# Designing a nanobody against a Deinococcus phosphatase

The target was a probable 2-phosphosulfolactate phosphatase from Deinococcus.

Target sequence: MKLRVDLLPHGNYSDTVLVIDVLRATTTAVTYLERGAESLLLTSSPDVALSLKWQPGVHDDAGEAVRNEQYLLGGERGGLAIPGFDFGNSPQEASQQNFTGKTIIMNTTNGTAAAHIAAQSGSRVLLASLTNAHAAARRAKALAVEEIAIVCAGTDGRVGLEDVYAAGVIAEYLLALGELSVDDGARIALTLRRSAGNPLEALSSSQHGQTLEKLGLGEDVRYAAQVSESTLVPVMSEVQDIEGALRFVAAT

Starting nanobody, numbered sequentially along the chain: QVQLVESGGGSVQAGGSLRLSCAASGVTSSITGMGWFRQAPGKQREFVAAIQTIDGETYYADSVKGRFTITRDNAKNTMYLQMDSLKPEDTAVYYCNAQTRLPTGWIEHYWGQGTQVTVSS

Backbone model:
């Protein structure tokens, strides 16, 4: 069994993939499902997400477009809510809501794109963060045949310290579960994990963590730094019924 | 409460230009973003362009990138959409949207009545 860590989402994958965007997309995805969302739809663009918000060609008596009541839109650009979306991408804010009976449609700058890249070649895709780190690792080991790939989303095409740190936490636990041969990306992530030690310090010191603090979203950094507070793993569904979207459902 | 009034719609030949305006009034200090949506007969309302108030970042639908430009007045009460190289498929009612963010993180949306844009071949 091989363990591979890609510091950026540029590879091809055919076995089992853990996608990481710890600040904030994959942390938020875990939180939506914990708060009762039936599924997630990770969309390829804001246009795909917004097209699902409204019933096609339906207007009320006042001439207003009619919503698809089962869908809520969550997403960000530059750390802030996408116009037309129901909320941004804050896992802290999501943790205080109830999403029972809803499907959350997501589009984010980096994380949703990484999930689409991970899924292109027929892999089994799971979403991982620090908050579900051990559960995600355990699920990936149970599903993988020859390779587990941890895929970091990065930030605008650049390596993110926070994602590599989270990959190191997951890699460390995977190695504790059994014998794995590791690549250089995994060695880098494990080295970072061992040298940093403290999840909150690692996330807070990252460029993206500092950007979130400046935007007044520092509580999301603290929330994302919690390790394995959840046993819930978002898993790409075998049922994919919407073009330009990937459906994820909860696994425990 | 936020009220939005669109203007600048009309008819134009393919390849022409129009400039839409959206004037916001009421409790405008809470607006976090503004944008344009459009709806053709028998089709769903679709995103066109948006601008965030905090950093001025702009977003465009793929179908309008390079042809449309969204801008905002420095006073933060009026938004514009410059529409160049117009095509017949741009024919729609164009709606202004403004959003406010509640303390819970939920976004409230406000809509104008819409302005018709017709592009003839």
């Amino acid at each position: 069994m091989k363990l591979r860590v890609d510091l950026l989402p540029h590879g091809n994958y055919s076995d089992t993939v853990l996608v990481i965007d710890v600040l904030r997309a994959t942390t938020t995805a875990v939180t939506y499902l914990e708060r009762g969302a039936e599924s997630l739809l990770l969309t390829s663009s804001p246009d795909v997400a917004l097209s699902l918000k409204w019933q096609p060609g339906v207007h009320d008596d006042a001439g207003e477009a009619v919503r698809n009541e089962q869908y809520l839109l969550g997403g960000e650009r530059g750390g802030l809510a996408i116009p037309g979306f129901d909320f941004g991408n804050s896992p802290q804010e999501a943790s205080q809501q109830n999403f029972t009976g809803k499907t959350i449609i997501m589009n984010t700058t980096n994380g949703t794109a990484a999930a689409h890249i991970a899924a292109q070649s027929g892999s089994r895709v799971l979403l991982a963060s620090l908050t579900n780190a051990h559960a995600a690792a355990r699920r990936a080991k149970a599903l993988a045949v020859e390779e587990i790939a941890i895929v970091c989303a990065g930030t605008d095409g650049r390596v993110g310290l926070e994602d590599v740190y989270a990959a190191g936490v997951i890699a460390e636990y995977l190695l504790a579960l059994g014998e794995l041969s590791v690549d250089d990306g995994a060695r880098i992530a494990l080295t970072l994990r061992r040298s940093a030690g403290n999840p909150l310090e690692a996330l807070s010191s990252s460029q993206h963590g500092q950007t979130l603090e400046k935007l007044g979203l520092g509580e999301d950094v603290r929330y994302a730094a919690q390790v394995s507070e959840s046993t819930l793993v978002p898993v790409m569904s075998e049922v994919q019924d919407i073009e330009g979207a990937l459906r994820f459902v909860a696994a425990t | 409460q936020v009220q939005l009034v669109e203007s600048g719609g009309g008819s134009v030949q393919a390849g022409g230009s129009l400039r839409l305006s959206c004037a916001a009034s009421g409790v405008t200090s809470s607006i976090t973003g503004m944008g344009w949506f459009r709806q053709a007969p028998g089709k769903q309302r679709e995103f066109v362009a948006a601008i965030q108030t905090i950093d001025g970042e702009t977003y465009y639908a793929d179908s309008v990138k390079g042809r449309f430009t969204i801008t905002r007045d420095n006073a933060k009460n009026t938004m514009y959409l410059q529409m160049d190289s117009l095509k017949p498929e741009d024919t729609a009612v164009y709606y202004c949207n403004a959003q406010t963010r509640l303390p819970t993180g939920w976004i409230e949306h406000y809509w104008g009545q819409g302005t018709q844009v017709t592009v003839s071949s």

All structures and outcomes here came from a predictive model, and real binding may differ.

## Side chains of CDR3 and CDR2

The first design, I107K in the nanobody's CDR3, scored below the starting sequence. It exchanged a branched hydrophobic side chain for a flexible, positively charged one. Neither version could be placed reliably on the target, so no contacts explained the difference, and the start remained the current lead.

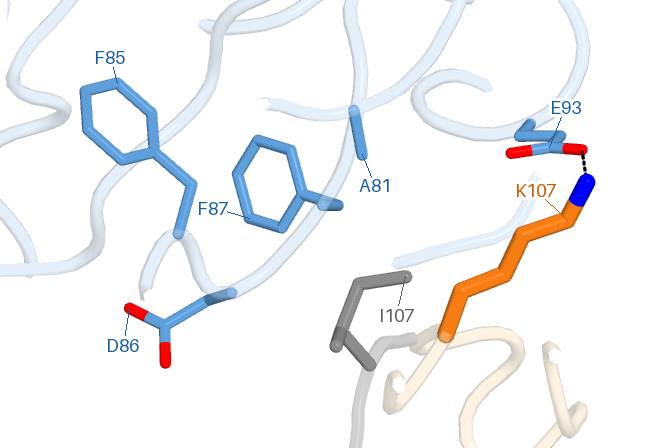
Binder substitution I107K, with the old side chain gray, the new one orange, and target residues including A81, D86 and F87 blue. Only one of the repeated predictions is pictured each time, with dashes for its possible hydrogen bonds; only those that persist from model to model count as bonds in the text.

Q52E/G105D, which put one acid in CDR2 and another in CDR3, also scored below the start. The binding arrangement was still uncertain, and the effects of the two charges could not be separated. Both were dropped.

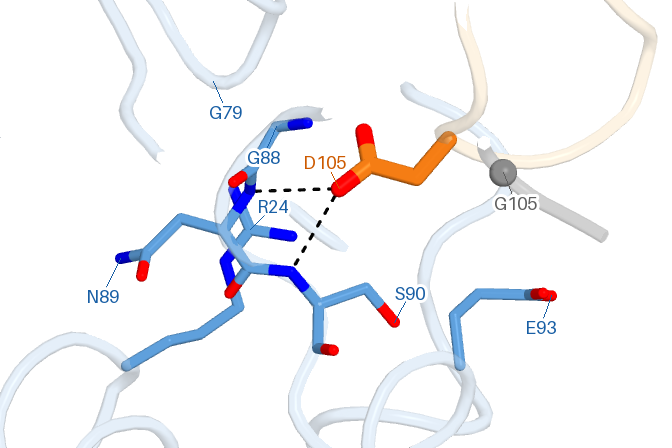
Binder substitution G105D with target residues including G88, N89, S90 and E93.

Q99M/I107F, both in CDR3, scored above the start and became the current lead. The nanobody now had a well-defined predicted position. Its M99 lay against target A81, I82 and P83, while its F107 met target A81, D86 and F87 and formed a hydrogen bond from its own backbone to that of D86. Flexible methionine and aromatic phenylalanine plausibly suited this largely nonpolar loop, although neither could be credited alone.

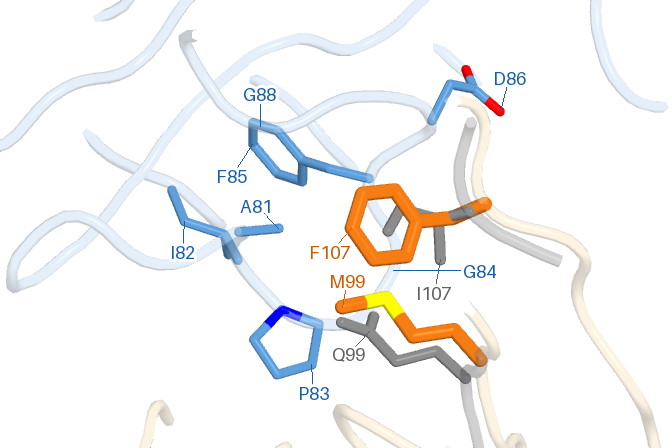
Binder substitutions Q99M/I107F with target residues including A81, I82, P83 and D86.

## CDR2 and the loop around target P83

The CDR2 design I51D/Y59S scored far below the current lead and was discarded. Binder I51 had only grazed target P83, whereas binder Y59 had rested against target R77 and P83. Afterwards, no reliable complex was predicted. Losing the aromatic ring may have been costly, as may placing a charge at a position that usually faces the nanobody's core.

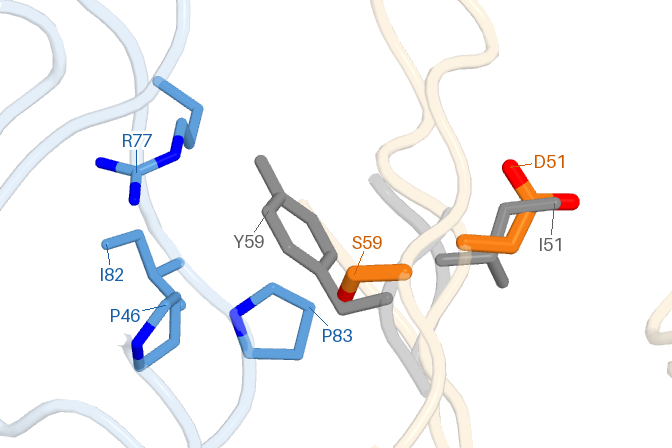
Binder substitutions I51D/Y59S with target P46, R77, I82 and P83.

With D55E alone, again in CDR2, the design scored above the current lead and replaced it. Aspartate had scarcely reached target L80, but glutamate settled against it, probably because an extra methylene added reach without changing the charge.

Contacts also shifted elsewhere. Binder F37 met target W54, the backbone of binder Y60 hydrogen-bonded to target D47, and binder Y59 traded target R77 for I82, which binder M99 no longer touched. The gain may therefore have extended beyond L80.

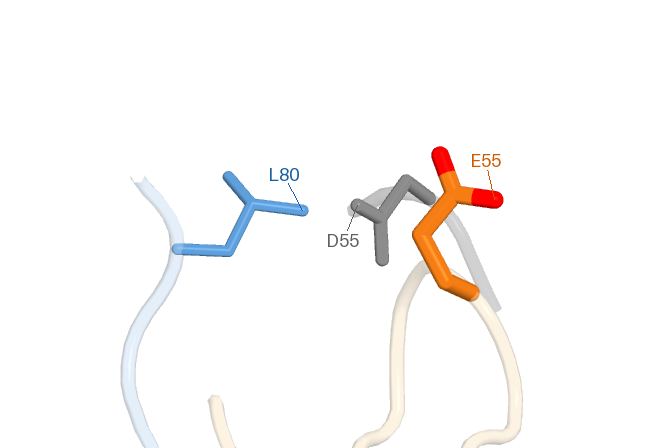
Binder substitution D55E with target L80.

I54L/R101P, in CDR2 and CDR3 respectively, scored above the current lead, and both substitutions were carried forward. Binder L54 lay against target L80, as isoleucine had. Binder R101 had formed a salt bridge with target E93, while proline made no lasting contact. The contacts did not explain the gain, though proline may have usefully stiffened CDR3. In this pairing, the salt bridge was dispensable.

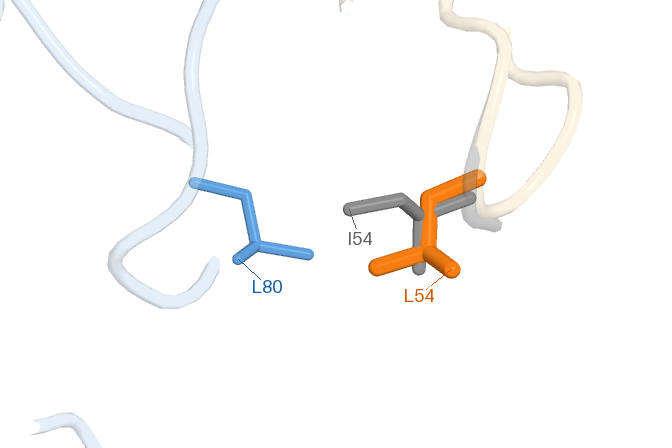
Binder substitution I54L with target L80.

## Binder positions 32 and 59 and the surrounding loops

Combining CDR1 and CDR2 substitutions, T32D/Y59F scored far below the current lead and was not kept. Binder T32 had brushed target A81, but aspartate found no steady partner. Binder Y59 had covered target P46, D47, I82 and P83; phenylalanine retained I82 and P83 but exchanged the others for R77. Binder R45 also lost target W54, and binder F107 lost target F85. The missing hydroxyl, the new charge near a nonpolar patch, or both could have unsettled the interface.

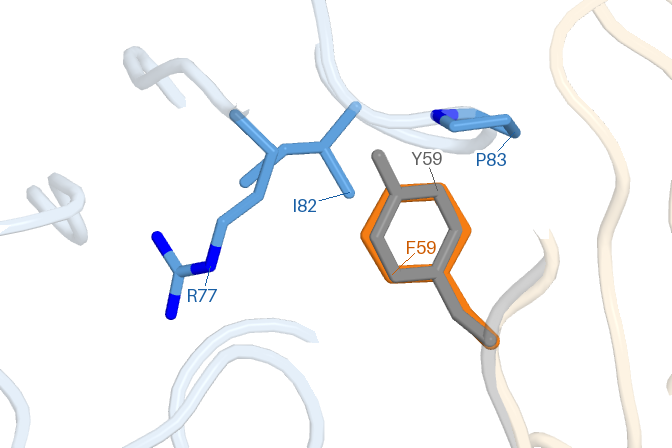
Binder substitution Y59F with target R77, I82 and P83, the old binder overlaid on the new pose.

T32K/A50N, in the same two loops, likewise scored far below the current lead and was set aside. Binder A50 had sat against target P83, and binder T32 had lightly touched A81, but the variant had no dependable placement. Asparagine may have been too large or polar beside the proline ring, although the lysine could also have contributed.

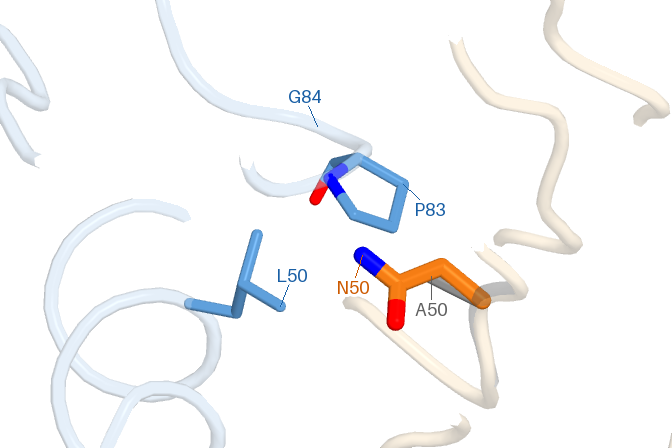
Binder substitution A50N with target L50, P83 and G84, the variant overlaid on the earlier design's pose.

Within CDR2, L54F/Y59E scored far below the current lead, which stayed in place. Binder L54 had contacted target L80, and binder Y59 had spanned target P46, D47, I82 and P83. The model could no longer position the nanobody with confidence. Glutamate removed a broad ring and may have been repelled by target D47, while any cost of the bulkier residue at binder position 54 remained unresolved.

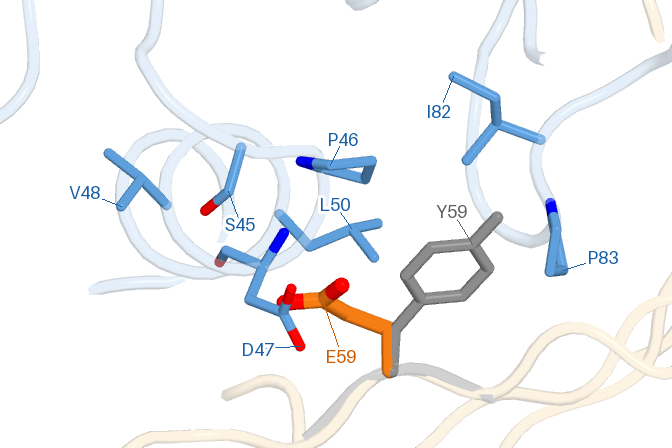
Binder substitution Y59E with target residues including P46, D47, I82 and P83, the variant superimposed on the earlier design's pose.

Y59H/W106F, which shrank aromatic side chains in CDR2 and CDR3, scored below the current lead. Binder H59 kept target P46, I82 and P83 but lost D47. Binder W106 had contacted target L72, D86, F87 and Q97, with a hydrogen bond to Q97. Phenylalanine, which lacks the indole NH, reached only F87 and Q97 and made no such bond. A new salt bridge from binder E57 to target R77 apparently did not compensate, and neither substitution was retained.

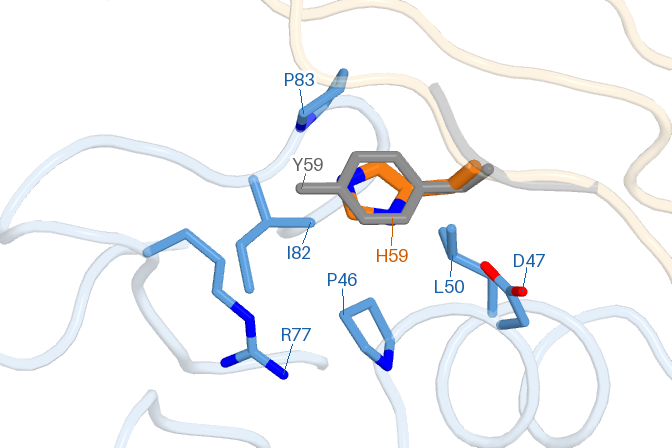
Binder substitution Y59H with target residues including P46, D47, I82 and P83.

## CDR3 and CDR1 along target A81 to F99

The CDR3 pair M99I/G105H scored far below the current lead and was dropped. Binder M99 had reached target A81, P83 and G84, whereas the shorter, branched isoleucine met only P83. Binder G105 had skimmed target D86, F87, G88 and E93; histidine pressed against F87, E93, A94, Q97 and F99. Despite that broader contact, the loss of methionine's reach or glycine's backbone freedom may have spoiled the fit.

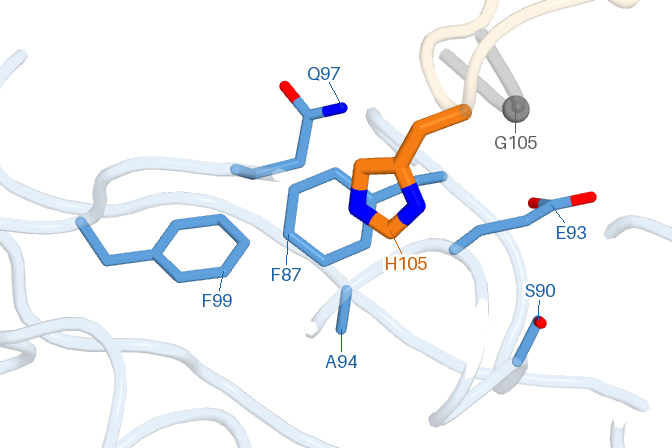
Binder substitution G105H with target residues including F87, E93, Q97 and F99.

T32V/E108Q, in CDR1 and CDR3, scored above the current lead and took its place. Valine, with a methyl where threonine has a hydroxyl, turned a glancing contact with target A81 into a close one. Binder position 108 had no persistent target contact before or after. Better nonpolar packing was a plausible explanation, but removing the negative charge may also have helped.

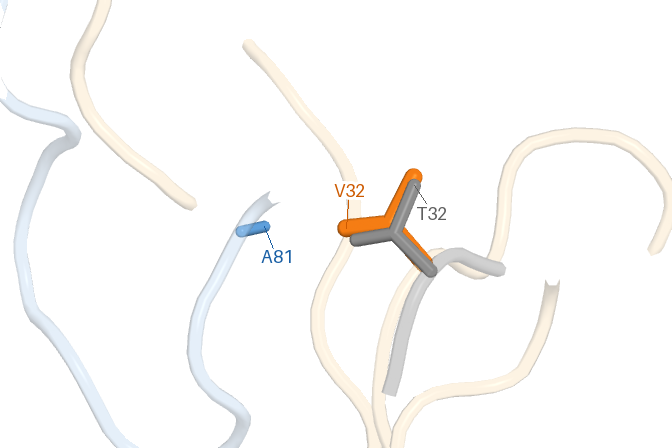
Binder substitution T32V with target A81.

On its own, H109W in CDR3 scored far below the current lead, so histidine stayed. Both side chains contacted target G84 and hydrogen-bonded to the backbone of target F85, and tryptophan additionally reached target W54. Meanwhile, binder Y59 lost target D47 and gained R77. The local contacts did not explain so large a drop, though the bigger ring may have nudged the whole nanobody.

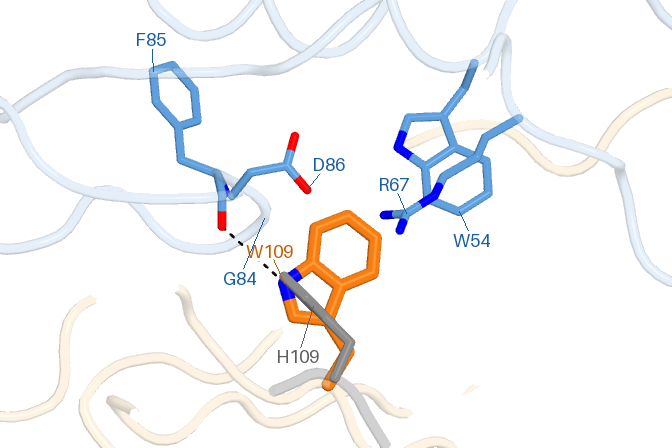
Binder substitution H109W with target residues including W54, G84 and F85.

At adjacent CDR3 positions, T104L/G105M scored far below the current lead and was not adopted. Binder T104 had made slight contact with target E93 and Q97, while L104 hydrogen-bonded to Q97 through its backbone. In place of glycine's light contacts, binder M105 lay against target F87, E93, A94, Q97 and F99, but binder F107 lost target F85. As with histidine, bulk at position 105 may have distorted CDR3, although neither replacement was tested alone.

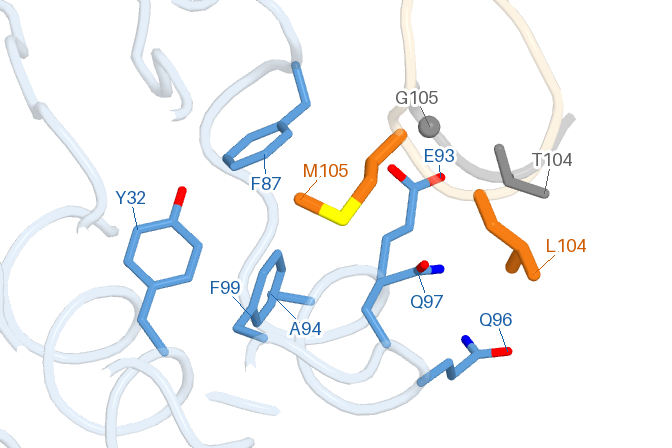
Binder substitutions T104L/G105M with target residues including F87, E93, Q97 and F99.

## The interface as a whole

The best design carried T32V/I54L/D55E/Q99M/R101P/I107F/E108Q. It scored far above the start, with a confidently predicted interface.

Its sequence: QVQLVESGGGSVQAGGSLRLSCAASGVTSSIVGMGWFRQAPGKQREFVAAIQTLEGETYYADSVKGRFTITRDNAKNTMYLQMDSLKPEDTAVYYCNAMTPLPTGWFQHYWGQGTQVTVSS

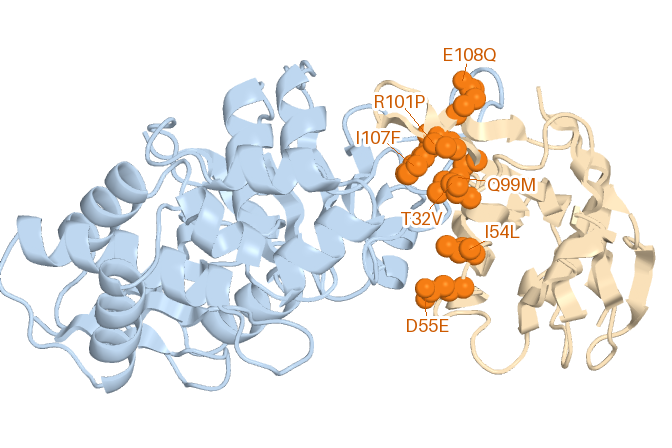
The whole final complex, with the target pale blue, the binder pale orange, and side chains that differ from the start as orange spheres.

The predictions favored covering the target loop from L80 to F87 with mostly nonpolar groups of suitable size. Binder V32 met target A81, binder L54 and the long E55 met L80, and the binder's small A50 and flexible M99 met P83. In CDR3, the preferred rings combined packing with hydrogen bonds: binder W106 to target Q97, F107 through its backbone to target D86, and H109 to the backbone of target F85. Tyrosine at binder position 59 linked that loop to target P46 and D47, while framework residues F37, R45 and W111 gathered at target W54.

The predictions disfavored tryptophan at binder position 109 and, in the starting sequence, lysine at 107. They also disfavored designs that replaced binder Y59, enlarged G105, shrank W106 or put a charge at 32, though that evidence came only from paired substitutions. Added contacts alone did not ensure better predicted binding.